The target is a tail assembly chaperone, or possibly one domain of it, from an unclassified tailed phage of the class Caudoviricetes.

Target sequence: MAGFDAGTAVEPMDWDFTTVPGGKGKGTVPEPSTDEMKAFQREFAQIMRDGQKLEVDDDAAMKMTDAEFKKFQGEADKIGERLDVAISKLCKDSPSQEEVATLPFRVKTAFSKWLMEQFSPEGEASGTKK

The binder is a 124-residue nanobody, numbered sequentially rather than by an antibody scheme.

Starting sequence: EVQLVESGGGVVQPGRSLRLSCAASGFTVSESFMHWVRQAPGKGLEWIGYIFKGGNTGYNPSLKSLVTISRDDSTNTLYLQMNSLRAEDTAIYYCAKATKISFRKDDPGELDYWGKGTLVTVSS

This is the structural model for those sequences.
């Protein structure tokens, strides 16, 4: 079959987390729909904004009580979990939430950006900035 | 001036335990967000864990059962206890200090002051 087949027009995207220290799992990502990618982009942006609100400089960190720090840890963990869920949902459990959770946060964000680059939503042409 | 000096590395047999030290000066370890990070040959940085005031710790889930971070406030020294060492634990081990805390607590790119590292080689 040498012709164009719409059902095979998109190549599967492989992922391999075992190349990262502590990372686990490998597989392929099914192509998400345009609507699924747009929803992911919105959630990713919100996750990053909510996480940035948690940043505390050294001076403020030194003044934290133990209770305040434990609250901060809980909120930071929830940010990480939200990203794990969002990635796994977009990728239809390949990777699973648990597999994504094995990654450092910086690697999760790099994977997220890579996914968005591979499956750019309709109307988001490559080379348009703003 | 902030200084961090790691020690306690060397050659050790698989299955053994090892404790690394990090002597700190220019700041108070017990009031600081302190981390251990390692880098295996040919690999990227791997965050091990942190300790903060009040003895609060957090660990990389993949290493949690193998490591313990502690400190001695009287000597301003940070420790990393490692148990049941394996060949894949061969790495340069660094202690590091952040100047802020972020929701990206397991990201070595958020660490501002680093020691020179101490080499641990796990070999038969």
């Amino acid at each position: 079959m040498a012709g164009f087949d719409a059902g095979t027009a998109v190549e599967p995207m492989d992922w391999d987390f075992t190349t990262v220290p502590g990372g686990k799992g490998k597989g392929t990502v099914p192509e998400p729909s345009t609507d699924e990618m747009k929803a992911f982009q919105r959630e990713f942006a919100q996750i990053m904004r909510d996480g940035q609100k948690l940043e505390v400089d050294d001076d403020a960190a030194m003044k934290m009580t133990d209770a305040e720090f434990k609250k901060f840890q809980g909120e930071a963990d929830k940010i990480g979990e939200r990203l794990d869920v969002a990635i796994s949902k977009l990728c239809k459990d390949s990777p699973s939430q648990e597999e994504v959770a094995t990654l450092p946060f910086r690697v999760k964000t790099a994977f997220s950006k890579w996914l968005m680059e591979q499956f750019s939503p309709e109307g988001e042409a490559s080379g348009t900035k703003k | 001036e902030v200084q961090l000096v790691e020690s306690g590395g060397g050659v050790v047999q698989p299955g053994r335990s090892l404790r690394l030290s990090c002597a700190a000066s220019g700041f108070t370890v017990s009031e600081s967000f302190m981390h251990w990070v390692r880098q295996a040959p040919g690999k990227g940085l791997e965050w091990i864990g942190y300790i903060f005031k009040g003895g609060n710790t957090g660990y990389n889930p993949s290493l949690k059962s193998l490591v313990t971070i502690s400190r001695d406030d009287s000597t301003n020294t940070l420790y990393l206890q490692m148990n049941s060492l394996r060949a894949e634990d061969t790495a340069i081990y660094y202690c590091a200090k952040a100047t802020k805390i972020s929701f990206r607590k397991d990201d070595p790119g958020e660490l501002d002051y680093w020691g020179k590292g101490t080499l641990v080689t796990v070999s038969s």

The site on the target includes an acidic strand (E55, V56, D57), a helical region bearing F69, F72 and D77, and a patch spanning P104 to R106. The nanobody meets it mainly through its CDR2 and CDR3 loops. Every structure and every verdict on binding here is computed, not measured. Each design is compared with the parent sequence, the best so far, and mutations are always in the binder.

## Design 1: N56D

Problem: In CDR2, N56 rests against target F69. Would N56D be a step backward?

Solution: No, the prediction is more like standing still, and the parent sequence stays. D56 exchanges the F69 contact for a salt bridge to target K70, apparently an even trade.

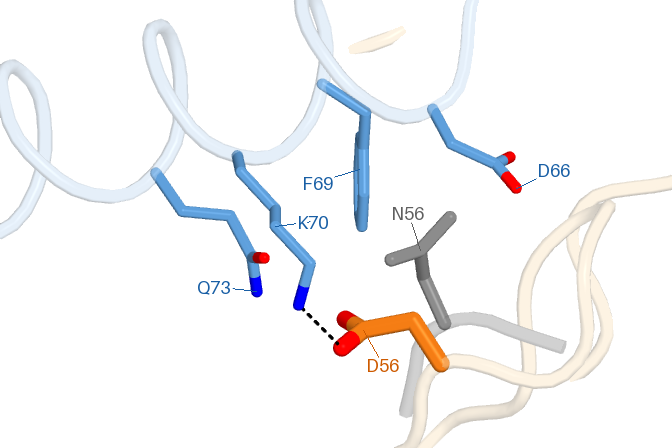
N56D beside target D66, F69, K70 and Q73, with the old side chain gray, the new one orange and target residues blue. These views use one predicted model apiece and draw its polar contacts as dashes; a bond that most other predictions lack is treated as absent in the text.

## Design 2: D106E/D107I

Problem: In CDR3, D106 touches target P104 and hydrogen-bonds to the target's F105 backbone, while D107 forms a salt bridge with target R106. Is D106E/D107I a better binder than the parent sequence?

Solution: No, it is predicted to be far poorer, and no reliable pose emerges. Lengthening one acid and removing the other may spoil the fit to this patch, but their effects cannot be separated.

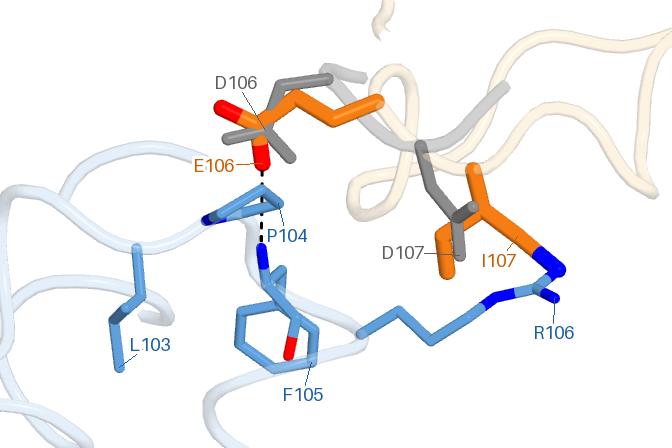
D106E/D107I near target P104, F105 and R106.

## Design 3: F52I/S102Y

Problem: F52 in CDR2 lies against target A61 and F69, and S102 in CDR3 grazes target F72. Does F52I/S102Y raise, lower or preserve binding?

Solution: It lowers predicted binding sharply, leaving the binder's placement uncertain. Losing a flat ring beside target F69 could be responsible, as could crowding by the bulky tyrosine.

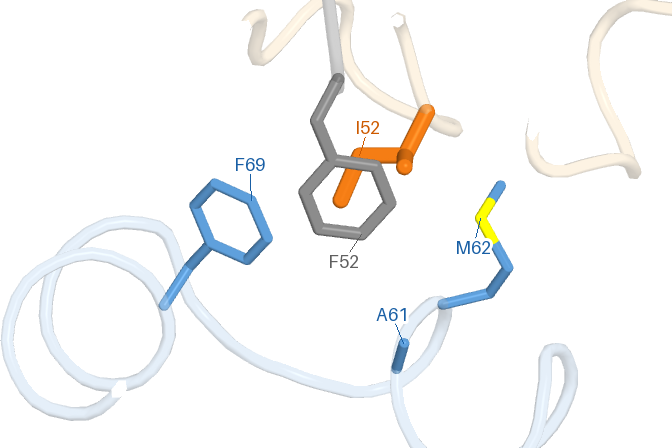
F52I with target A61, M62 and F69.

## Design 4: K100S/D107Y

Problem: K100 in CDR3 lies along target E55 and D57, forming a salt bridge with the former, while D107 pairs with target R106. Is K100S/D107Y likely to gain or lose affinity?

Solution: It is expected to lose a great deal. The new contacts are uncertain, but removing two complementary charges at once is a plausible cause.

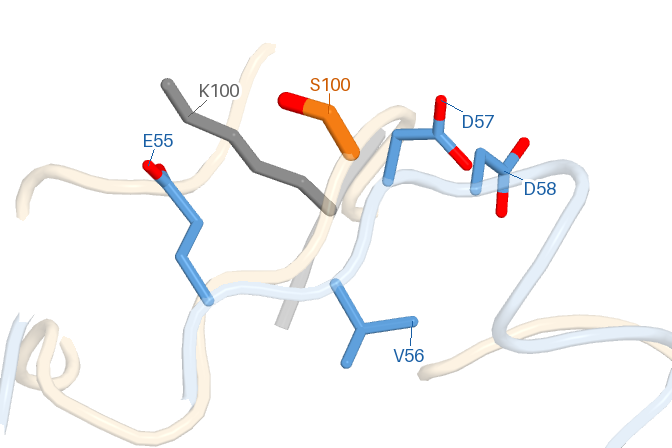
K100S, laid onto the parent's pose, beside target E55 through D58.

## Design 5: F52V/T99N

Problem: F52 contacts target A61 and F69, and T99 in CDR3 shares a backbone hydrogen bond with target D58. Would ordering F52V/T99N give a better binder?

Solution: No, a worse one is predicted, with no dependable pose. A backbone bond need not rely on the side chain, so suspicion falls on the lost ring, though neither mutation is tested alone.

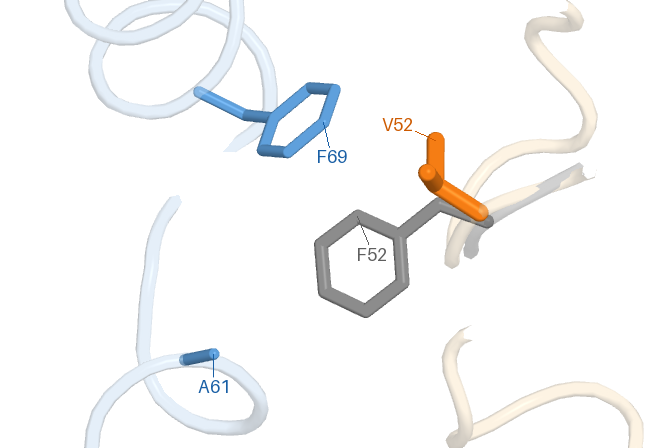
F52V with target A61 and F69.

## Design 6: T99E/L111M

Problem: T99 bonds to target D58 through its backbone, and L111, also in CDR3, has no lasting target contact. Would T99E/L111M set the binder back?

Solution: No, predicted binding stays about level, and the parent sequence is kept. E99 makes the same backbone bond, and M111 stays off the target. That probably explains why even an added acid is tolerated here.

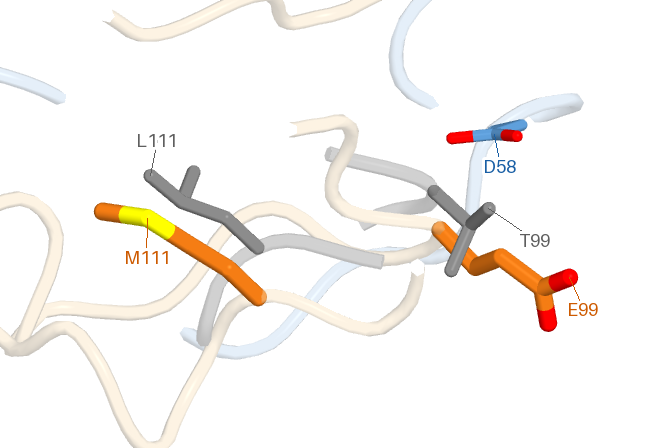
T99E/L111M with target D58.

## Design 7: I101L

Problem: I101 in CDR3 sits among target V56, A61, M64, F69 and F72, and its backbone bonds to that of target V56. Is the I101L version a better binder?

Solution: Yes, it is predicted to be better and becomes the parent sequence. L101 keeps the same bond and neighbours, so the contacts do not explain the gain. Leucine branches farther from the backbone and may fit this hydrophobic pocket more comfortably.

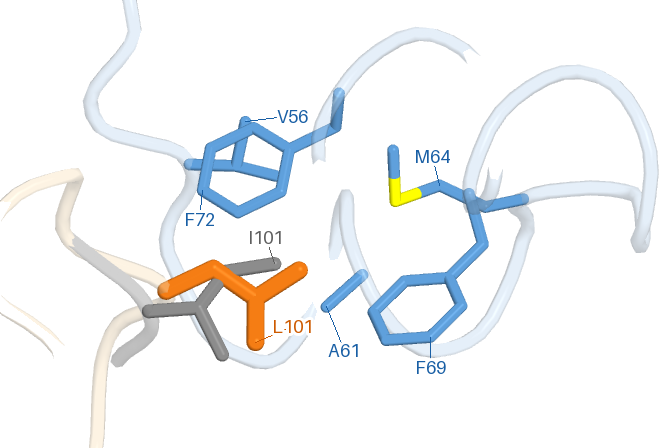
I101L among target V56, A61, M64, F69 and F72.

## Design 8: K97S/F103I

Problem: In CDR3, K97 forms a salt bridge with target D58, and F103 nestles among target G51, Q52, A76, I79 and F105. Does K97S/F103I raise, lower or preserve binding?

Solution: It greatly lowers predicted binding, and no trustworthy pose is found. Serine cannot replace the charge, and isoleucine may underfill the ring's space. Either loss could matter.

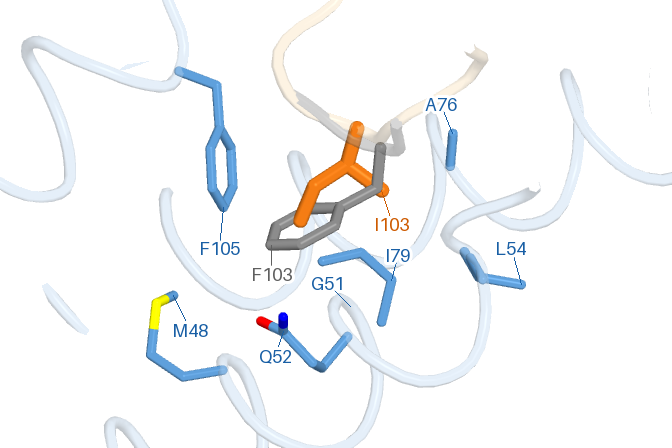
F103I among target G51, Q52, A76, I79 and F105.

## Design 9: D106K

Problem: D106 touches target P104 and hydrogen-bonds to the backbone of target F105. Is D106K likely to gain or lose affinity?

Solution: It is expected to lose affinity. K106 still touches target P104, but the hydrogen bond disappears, as do contacts from binder L45 and P108 to target R106. Lysine's side chain cannot accept a hydrogen bond, and its charge may be unwelcome near that arginine.

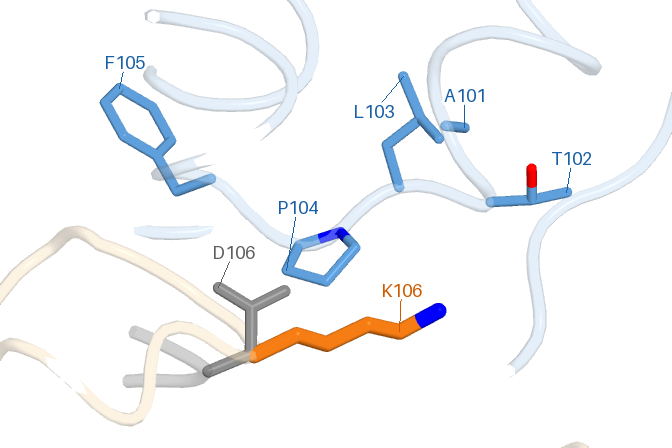
D106K beside target A101 through F105.

## Design 10: G54S/N56I

Problem: In CDR2, G54 makes no consistent contact, and N56 leans on target F69. Would ordering G54S/N56I give a better binder?

Solution: Yes, a far better one is predicted, and both mutations join the parent sequence. S54 hydrogen-bonds to target D66 through backbone and side chain, while I56 lies across target D66, F69 and K70. Binder F33 and K53 also gain contact with target F69. New polar bonds and broader packing may both contribute.

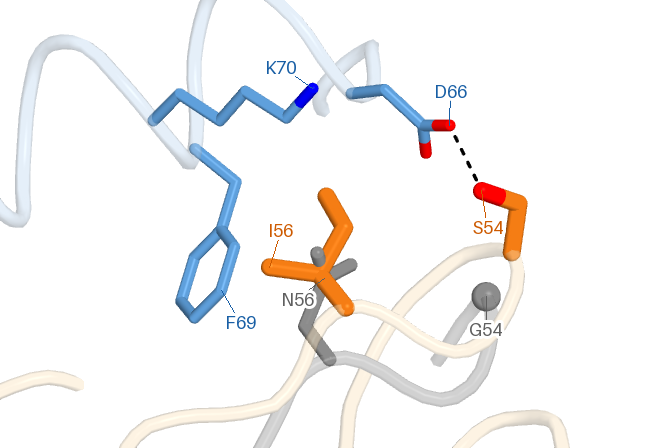
G54S/N56I with target D66, F69 and K70.

## Design 11: L101T/K105P

Problem: L101 occupies the hydrophobic pocket, and K105 in CDR3 forms a salt bridge with target D77. Would L101T/K105P be a step backward?

Solution: Yes, modelled binding worsens greatly. T101 leaves the pocket and bonds to target D58 instead of V56, while P105 only brushes target D77. Proline removes a charge and restricts the backbone, so the pair may reseat the loop unfavorably.

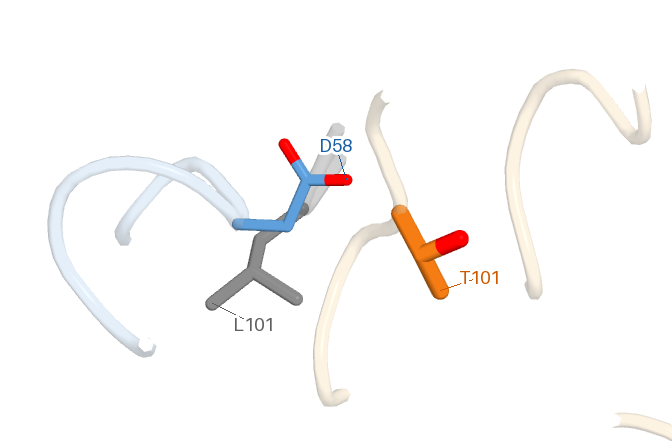
L101T near target D58, with the old binder laid onto the new pose.

## Design 12: Y50E/D107S

Problem: Y50 in CDR2 touches target F69 and Q73, hydrogen-bonding to the latter, and D107 pairs with target R106. Does Y50E/D107S outdo the parent sequence?

Solution: No, it is predicted to be a much poorer binder. E50 keeps the hydrogen bond but loses the packing, S107 lets go of the target, and binder F52 and K53 lose contacts too. The missing ring and salt bridge are both plausible causes.

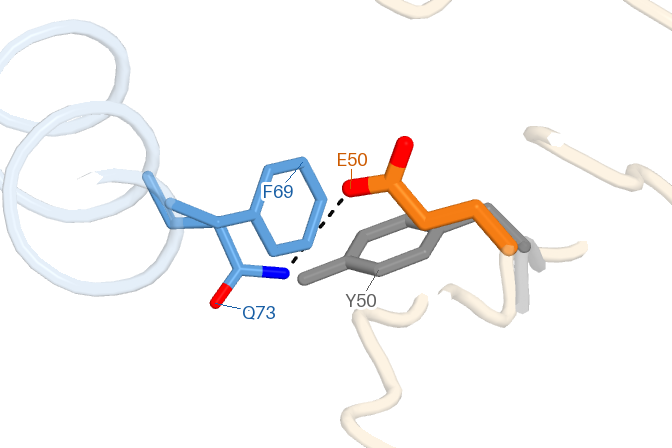
Y50E with target F69 and Q73.

## Design 13: V29L/L101T

Problem: V29 in CDR1 has no stable contact, while L101 fills the pocket between target V56 and F72. Does V29L/L101T raise, lower or preserve binding?

Solution: It lowers computed binding by a wide margin. L29 stays off the target. T101 makes backbone bonds to target V56 and D58, but its only packing partner is target F72. An underfilled pocket probably accounts for part of the loss.

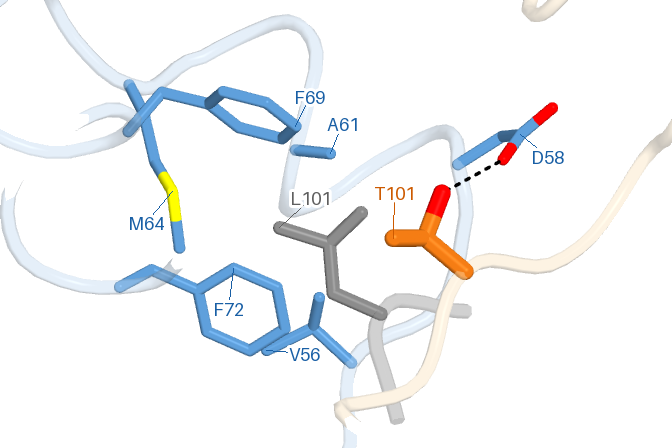
L101T with target V56, D58, A61, M64, F69 and F72.

## Design 14: L101T

Problem: L101 contacts target V56, A61, M64, F69 and F72. Is L101T alone likely to gain or lose affinity?

Solution: It is predicted to lose affinity. T101 keeps the backbone bond to target V56 but packs against target F72 alone, and binder S54 loses its backbone bond to target D66. Smaller and more polar, threonine seems less suited to this pocket. The steeper drops in designs 11 and 13 suggest that K105P and V29L add costs of their own.

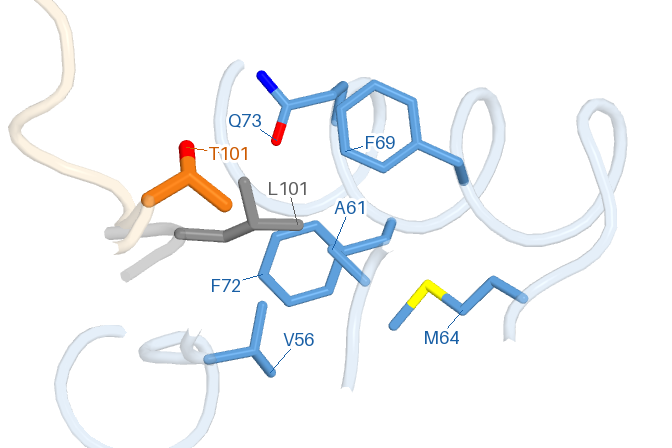
L101T with target V56, A61, M64, F69, F72 and Q73.

## Design 15: I56F/A98V

Problem: I56 spans target D66, F69 and K70, and A98 in CDR3 just reaches target D58. Would ordering I56F/A98V give a better binder?

Solution: No, a far worse one is predicted. F56 keeps target F69 and K70 but loses D66, V98 remains marginal, and binder F52 and K53 lose contacts with target A61. Extra bulk at either position may displace CDR2.

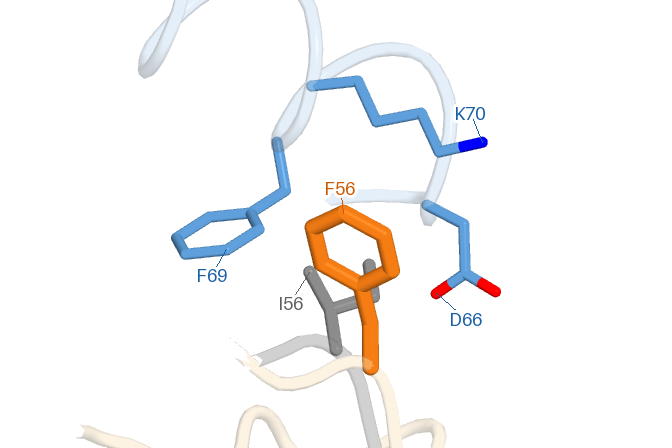
I56F with target D66, F69 and K70.

## Design 16: G58K/L101T

Problem: Binder G58 in CDR2 has no regular target contact, and L101 sits in the hydrophobic pocket. Would G58K/L101T be a step backward?

Solution: No, it is a predicted step forward, and both mutations are kept. K58 lies against target Q73 and forms a salt bridge with target D77. T101 keeps its backbone bond and touches target F69 and F72, while binder D107 loses its packing against target R106. Since L101T alone is unfavorable, the credit goes to G58K, probably through its new charge pair.

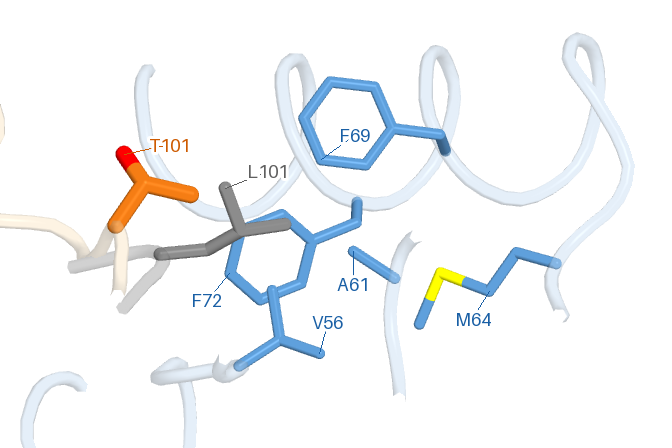
L101T with target V56, A61, M64, F69 and F72.

## What the target wants

The best overall is design 16, which carries G54S/N56I/G58K/I101T relative to the start and is predicted to bind far better, with a confidently modelled interface.

Final sequence: EVQLVESGGGVVQPGRSLRLSCAASGFTVSESFMHWVRQAPGKGLEWIGYIFKSGITKYNPSLKSLVTISRDDSTNTLYLQMNSLRAEDTAIYYCAKATKTSFRKDDPGELDYWGKGTLVTVSS

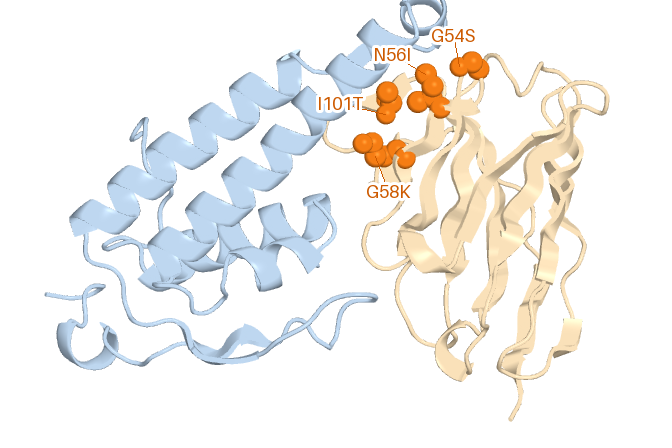
The final complex, with the target pale blue, the binder pale orange and the side chains of G54S/N56I/G58K/I101T as orange spheres.

The predictions favor surrounding target F69 with the binder's aromatic F33, Y50 and F52 and aliphatic I56. Around that core, they favor partners for the target's acids: binder S54 for D66, binder K100 for E55, and binder K58 and K105 for D77.

In CDR3, positions 99 and 101 hold the target through backbone bonds, F103 fills a largely nonpolar recess, and D106 supplies a hydrogen-bond acceptor. Leucine is preferred at 101 in single-mutation comparisons, although the best design has threonine. Leucine together with K58 remains untested.

The predictions discourage lysine at binder position 106. Less certainly, because the mutations come in pairs, they discourage removing the rings at 50, 52 and 103, stripping the CDR3 lysines, or adding bulk at 56 and 98. Every design that replaces D107 also fares badly, but it makes no steady contact in the final complex, so its own importance is unsettled.